Side-chain replacements in a minibinder against Snurportin-1

The binder covers a mostly helical surface of Snurportin-1 from a teleost fish. One stretch presents tyrosines and aliphatic side chains among lysines and arginines, and a neighbouring patch is rich in arginine. The binder has 66 residues and three helices. All structures and binding changes here come from computational prediction, and none from laboratory measurement.

Target sequence: MAFPAQDPYVLKASCKTYYETIRKTYRMNQEDNLQKKEDMIAARRRQRRRRLIKSRANVLQTEEERAIWTTVTVDMVSDEEDAILDGKPVWIVRPPERSTELSELCGVLQKRLDANQKYVLTHHARVGAERIDH

Starting binder sequence: SSSSSLSDEELEEQLQHFIQLFFIIRNSGLFDKETIEEIKEYVVDLLIEMGYDDEAIEFAEKYENQ

Backbone model:
């Protein structure tokens, strides 16, 4: 006795529906408790900054870069804020006030990260620059 | 006093079921890589949106070890 195979198109649509249902429910729960939502957003921003420091440390190449990076704190790297652009989730980049030299290094390190497929796969696309331009 | 919203526990359970479903689908051998990649991206996007950034990395690494 043969079992019918699942149609890949139907499976993908069902998984998309399941994804959308969980996402919609999560967003509704956040809207029901504004203080909890604000606390989670703040904690998420800080955790993303900590991870960004670690990720960029892994792509340092020169002794000068390493020396600079040992002095970097969580307040010196950009926030990455959730947003939707053209129906897709993205991260808006919010750089802090910092030296031009550190901003340039952050941009260089980010370019190296963006060339890494494993990094790109687990991070939303970034909108905005690591430098504050006039 | 409403109880219409899902609890955080119930929502976490749904997320874990979705992750388990993904691995069942991948391990079945019945679907092509492109289909599996699309479903994997849904899981990653959901983990990131719900604030589970580290778990998204772990999930992607587990998937990559095919």
């Amino acid at each position: 006795m043969a079992f019918p195979a699942q149609d890949p198109y139907v499976l993908k649509a069902s998984c998309k529906t399941y994804y959308e249902t969980i996402r919609k429910t999560y967003r509704m729960n956040q809207e029901d408790n504004l203080q909890k939502k604000e606390d989670m957003i703040a904690a998420r921003r800080r955790q993303r900054r900590r991870r960004l420091i670690k990720s960029r440390a892994n792509v340092l190449q020169t002794e000068e870069e390493r020396a600079i990076w040992t002095t970097v704190t969580v307040d010196m790297v950009s926030d990455e804020e959730d947003a939707i652009l053209d129906g897709k989730p993205v991260w808006i980049v919010r750089p802090p006030e910092r030296s031009t030299e550190l901003s340039e290094l952050c941009g260089v390190l980010q370019k190296r990260l963006d060339a890494n497929q494993k990094y790109v796969l687990t991070h939303h696309a970034r909108v905005g620059a690591e430098r504050i331009d006039h | 006093s409403s109880s219409s919203s899902l609890s955080d526990e119930e929502l976490e359970e749904q997320l874990q079921h979705f992750i388990q479903l993904f691995f069942i689908i991948r391990n079945s051998g019945l679907f092509d890589k492109e289909t599996i990649e699309e479903i994997k991206e849904y899981v990653v996007d959901l983990l990131i949106e719900m604030g589970y950034d580290d778990e998204a990395i772990e999930f992607a690494e587990k998937y990559e070890n095919q």

Trial 1 applies E38Q/L46F/M50Y to the starting design. In binder helix 2, Glu38 forms a salt bridge with target Lys12, Leu46 sits against target Tyr19, Ile22 and Arg23, and Met50 meets target Tyr26. Predicted engagement of the target wanes, and the variant cannot be placed reliably. Crowding by two new rings or loss of the charge pair could be responsible.

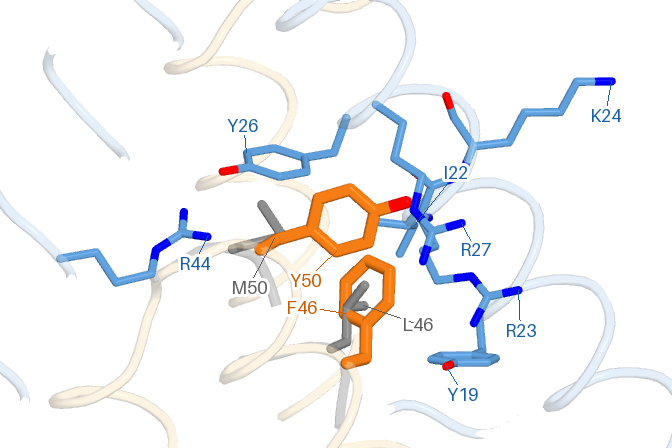
L46F and M50Y overlaid on the earlier pose near target Tyr19, Ile22, Arg23 and Tyr26, with old side chains gray, new ones orange and target residues blue. The close-ups each come from a single predicted structure, whose polar contacts are dashed; only those that persist from model to model count as bonds in the text.

Trial 2 is F31M/E64K. Binder Phe31, in a loop, touches target Gln6, Pro8 and Leu11, while binder Glu64 in helix 3 has no consistent partner. For predicted binding, the pair is neutral. The methionine keeps target Pro8 and Leu11, suggesting that another nonpolar side chain can serve here, and the lysine finds no partner either.

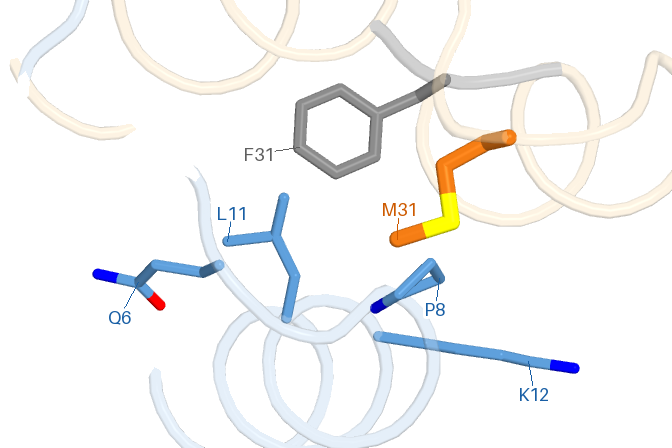
F31M beside target Gln6, Pro8 and Leu11.

Trial 3 is L15D/I25M, both in binder helix 1. Leu15 grazes target Ile22, and Ile25 rests on target Leu11. My read is a probable loss in predicted affinity. No dependable bound arrangement emerges. A carboxylate beside a nonpolar surface may be costly, though the methionine could also contribute.

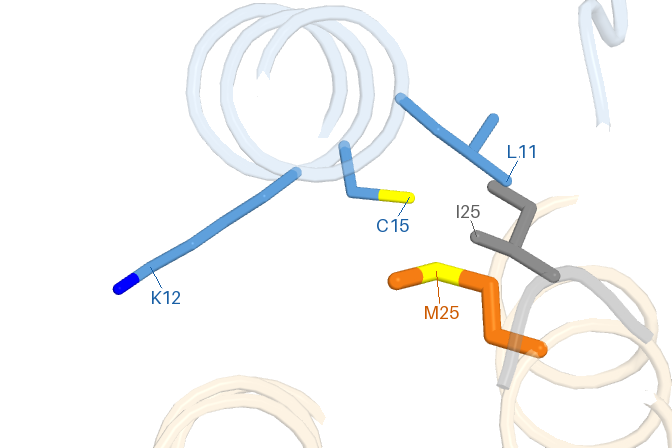
I25M near target Leu11, Lys12 and Cys15.

Trial 4 is D45L/E64D. Binder Asp45 in helix 2 lies against target Tyr19, and binder Glu64 is unengaged. The computed binding call is unchanged from the best design so far. The leucine still meets target Tyr19, the new aspartate only skims target Lys118, and binder Asp54 loses a hydrogen bond to target Gln47. Contact with that tyrosine apparently needs no charge.

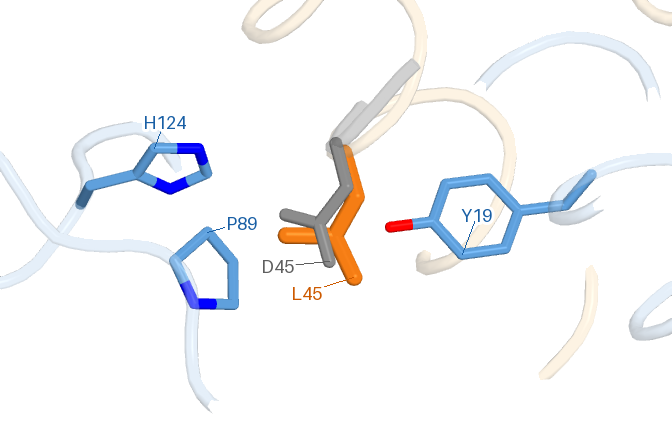
D45L with target Tyr19, Pro89 and His124.

Trial 5 is I48L in binder helix 2, where the isoleucine contacts target Trp91 and His124. In this variant, modelled recognition of the target is intact. The leucine lies against target Thr122, His123 and His124, so a similarly sized side chain seems to trade one set of neighbours for another.

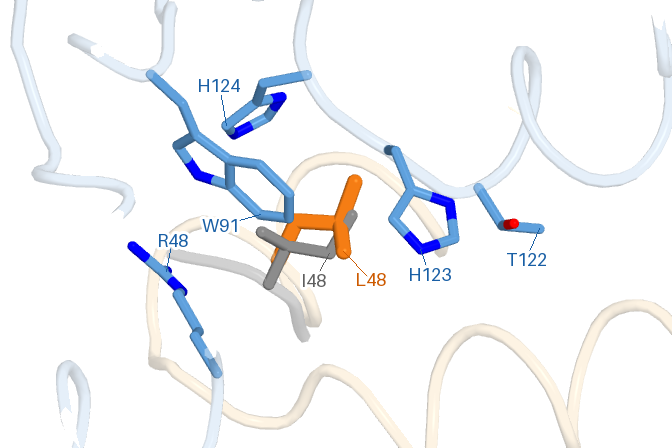
I48L among target Trp91, Thr122, His123 and His124.

Trial 6 is D53E/I57D in binder helix 3. Asp53 pairs with target Arg48 and Arg51, and Ile57 leans on target Arg51 and Thr122. There is reason to expect stronger binding, and both replacements are carried forward. Binder Glu53 keeps both salt bridges and lies along both arginines, while binder Asp57 adds a salt bridge to target Arg51 and a hydrogen bond to target Thr122. Longer reach and extra negative charge plausibly suit this basic patch, though their shares cannot be separated.

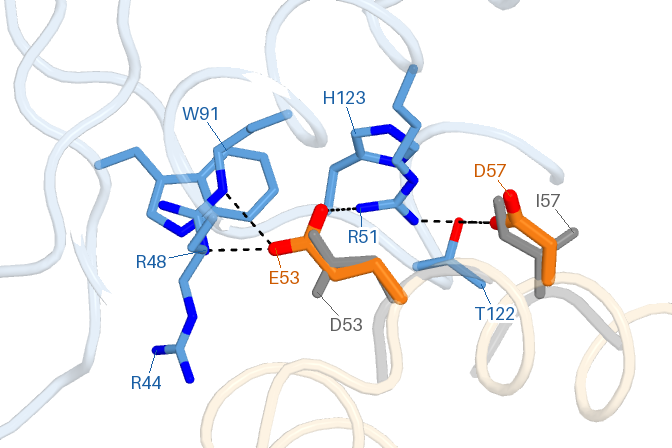
D53E and I57D facing target Arg48, Arg51 and Thr122.

Trial 7 is L11F/I25H in binder helix 1. The binder's Leu11 contacts target Thr25 and Tyr26, and its Ile25 contacts the target's own Leu11. Predicted engagement falls sharply, leaving no trustworthy pose. Either ring may fit poorly where an aliphatic side chain sat, and histidine also brings polarity to a nonpolar contact.

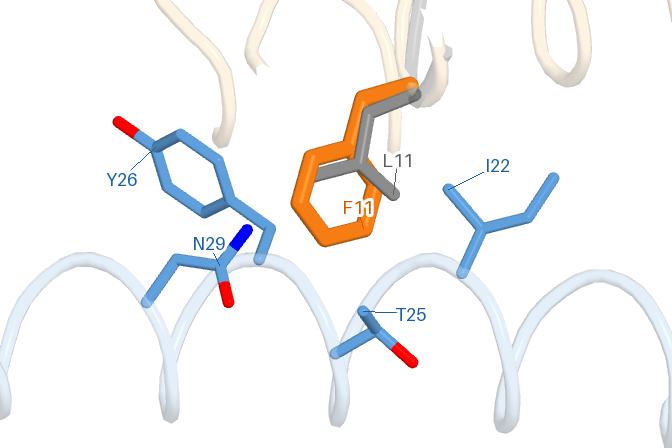
L11F overlaid on the earlier pose beside target Ile22, Thr25 and Tyr26.

Trial 8 is Q14L in binder helix 1. The glutamine hydrogen-bonds to target Tyr18 and touches target Ile22. The replacement is predicted to be neutral for binding. Leucine retains the backbone hydrogen bond and the contact with target Ile22, suggesting that the glutamine's side-chain hydrogen bond is dispensable.

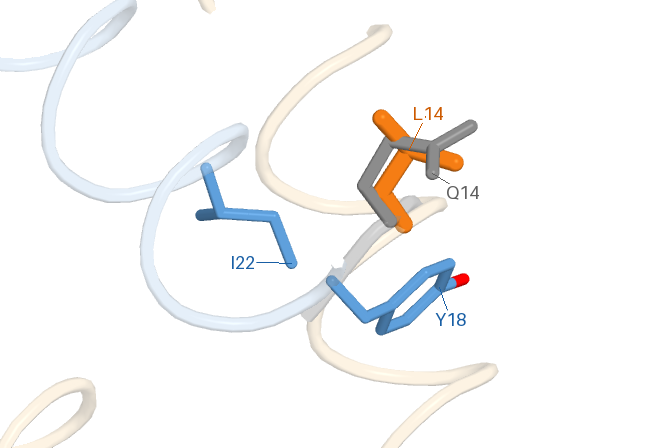
Q14L next to target Tyr18 and Ile22.

Trial 9 is S5N/L46A. Binder Ser5, in the opening loop, hydrogen-bonds to target Asn29, and binder Leu46 nestles among target Tyr19, Ile22 and Arg23. I read this as a probable large loss in computed affinity. The binder's placement becomes uncertain. Alanine likely leaves a gap in the interface, although an effect of the asparagine cannot be excluded.

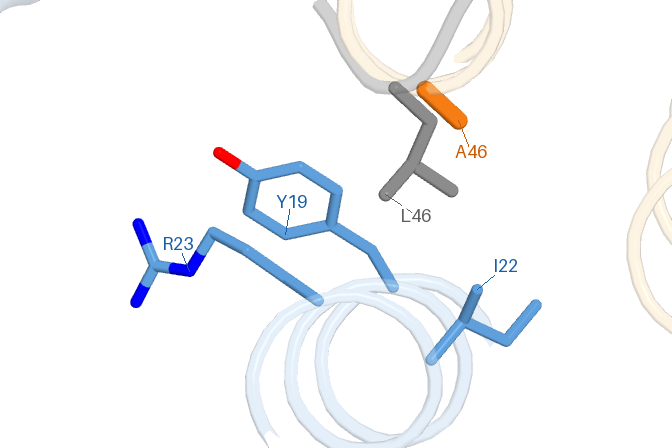
L46A overlaid on the earlier pose near target Tyr19, Ile22 and Arg23.

Trial 10 is V44F in binder helix 2, where the valine lightly brushes target Leu121 and Thr122. The prediction calls binding weakened relative to the best design so far. The ring makes only glancing contact with target Arg51, while binder Lys40, Ile48 and Asp57 lose interactions with target Leu121, His124 and Thr122, respectively. The extra bulk may push these surfaces apart.

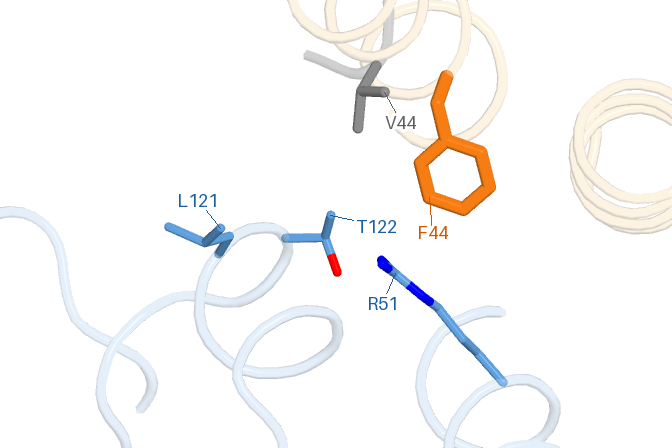
V44F with target Arg51, Leu121 and Thr122.

Trial 11 is H17M in binder helix 1, where the histidine scarcely reaches target Tyr18. Predicted recognition is preserved. Methionine makes the same marginal contact, so this position probably contributes little.

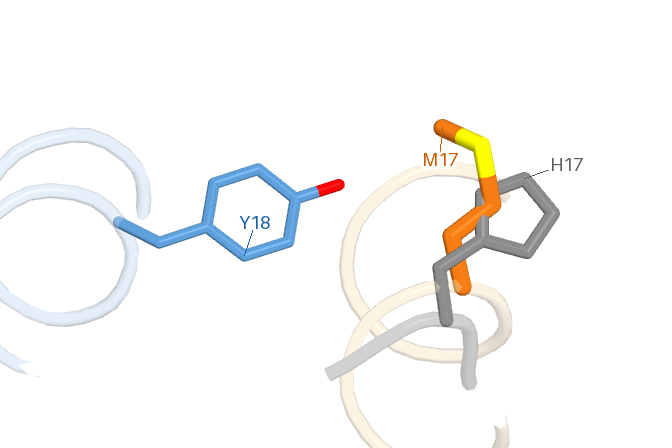
H17M beside target Tyr18.

Trial 12 is E64F in binder helix 3, where the glutamate holds no lasting contact with the target. Binding is expected to be much stronger, and the replacement is kept. The ring settles against target Gln117 and Leu121. Elsewhere, binder Asp45 gains a hydrogen bond to target Tyr19, while binder Lys40 and Ile48 lose some packing. A large nonpolar face appears to cover surface that glutamate, lysine and aspartate at this position leave unused.

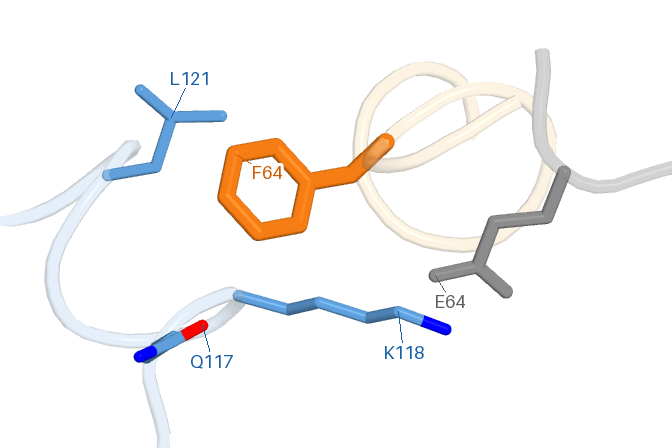
E64F near target Gln117, Lys118 and Leu121, with the old binder overlaid on the new pose.

Trial 13 is Q14F/I36V/E49Y. Binder Gln14 contacts target Tyr18 and Ile22. In binder helix 2, Ile36 has no regular partner, and Glu49 lies against target Arg23, Tyr26 and Arg27, forming a salt bridge with the last. Modelled recognition is better, and all three replacements are carried forward. Binder Tyr49 gives up the salt bridge but keeps those neighbours and a backbone hydrogen bond with target Arg44. Binder Phe14 rests on target Ile22, and binder Val36 remains unengaged. The rings may bury more surface, but no single replacement can be credited.

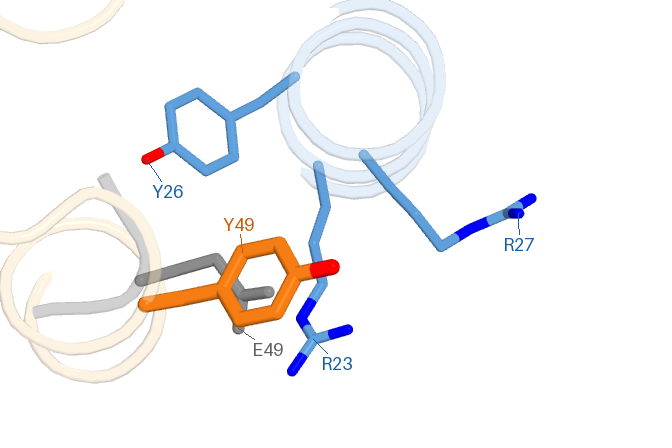
E49Y against target Arg23, Tyr26 and Arg27.

Trial 14 is V44S/A60M. Binder Val44 just reaches target Leu121 and Thr122, and binder Ala60 in helix 3 sits against target Lys118. Computed engagement drops steeply, with no reliable complex to inspect. Methionine may be too large for the alanine's space, or serine may undermine local nonpolar packing.

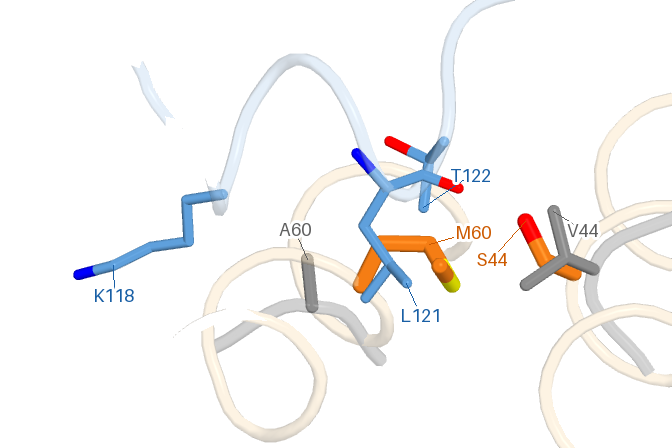
A60M and V44S overlaid on the earlier pose by target Lys118, Leu121 and Thr122.

Trial 15 is D8S in binder helix 1. The aspartate hydrogen-bonds to target Asn29 and pairs with target Lys36. For predicted binding, the replacement is detrimental. Serine holds neither partner, and binder Glu53 also lets go of target Arg48. The carboxylate probably helps secure this end of the helix.

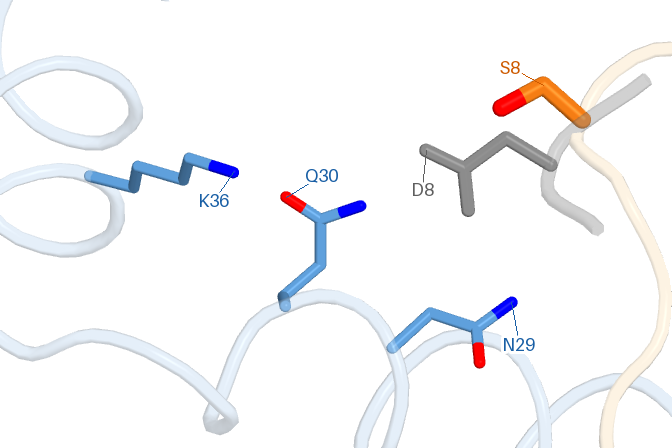
D8S near target Asn29, Gln30 and Lys36.

Trial 16 is I25L/G51Y. Binder Ile25 contacts target Phe3 and Leu11, and binder Gly51, in a loop, grazes target Arg44 and Gln47. My read is that modelled affinity probably declines. The tyrosine meets target Arg44 and hydrogen-bonds to target Asp82, but the leucine only brushes target Cys15. Binder Tyr49 also loses its backbone hydrogen bond with target Arg44. Lost packing at binder position 25, or strain from replacing a loop glycine, may outweigh the new contacts.

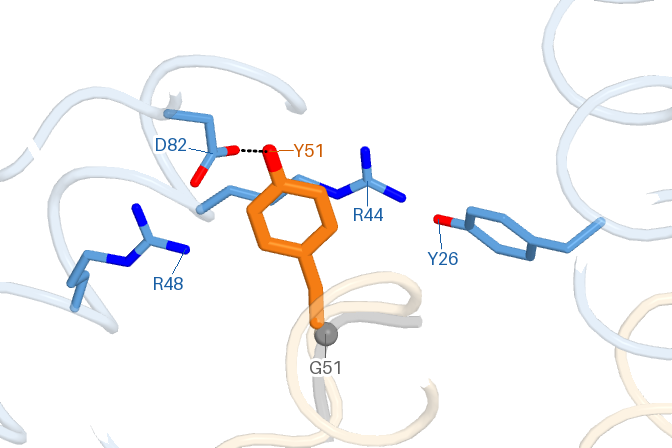
G51Y with target Tyr26, Arg44, Arg48 and Asp82.

Trial 17 is E53N/E61T in binder helix 3. Glu53 forms salt bridges with target Arg48 and Arg51, and Glu61 with target Lys118. The predicted call is greatly weakened binding relative to the best design so far. No credible pose remains. Removing both acids likely spoils the charge match with the target, though neither removal is tested alone.

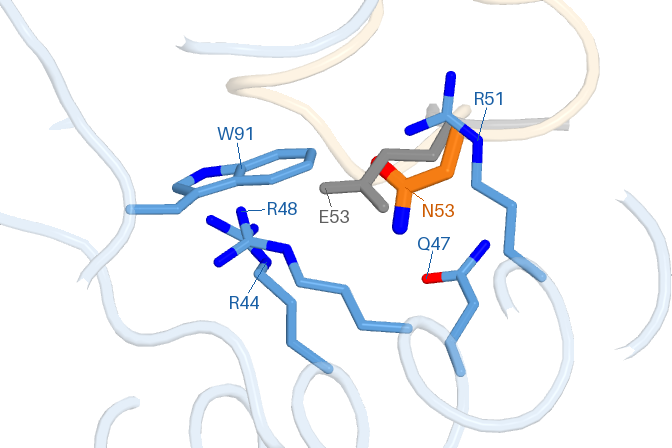
E53N overlaid on the earlier pose near target Arg44, Arg48 and Arg51.

The overall best design is the one from trial 13. It carries Q14F/I36V/E49Y/D53E/I57D/E64F and is predicted to bind far better than the start, with a confidently modelled interface.

Final binder sequence: SSSSSLSDEELEEFLQHFIQLFFIIRNSGLFDKETVEEIKEYVVDLLIYMGYEDEADEFAEKYFNQ

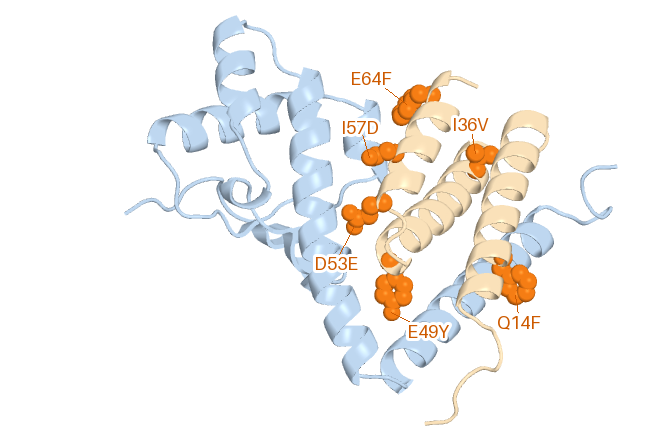
The whole final complex, with the target pale blue, the binder pale orange and side chains that differ from the start as orange spheres.

The predictions favor a binder that covers the target's helical stretch from Leu11 to Tyr26 with nonpolar and aromatic side chains, here binder Leu11, Phe18, Ile25, Tyr42, Leu46 and Met50. Rings at binder positions 14 and 49 fit this picture, though they are favored only as part of a group. The clearest single gain comes from phenylalanine at binder position 64, against target Gln117 and Leu121. Around this packing, the predictions favor acids at binder position 8 for target Lys36 and, on evidence from paired replacements, at binder positions 53, 57 and 61 for target Arg48, Arg51 and Lys118. Binder positions 17, 31, 45 and 48 tolerate the nonpolar replacements tried.

The predictions argue against removing those acids or putting a bulky ring at binder position 44. They also favor leaving binder Leu11, Ile25, Leu46 and Ala60 alone, since every variant that alters one of them fares worse, although always alongside another replacement.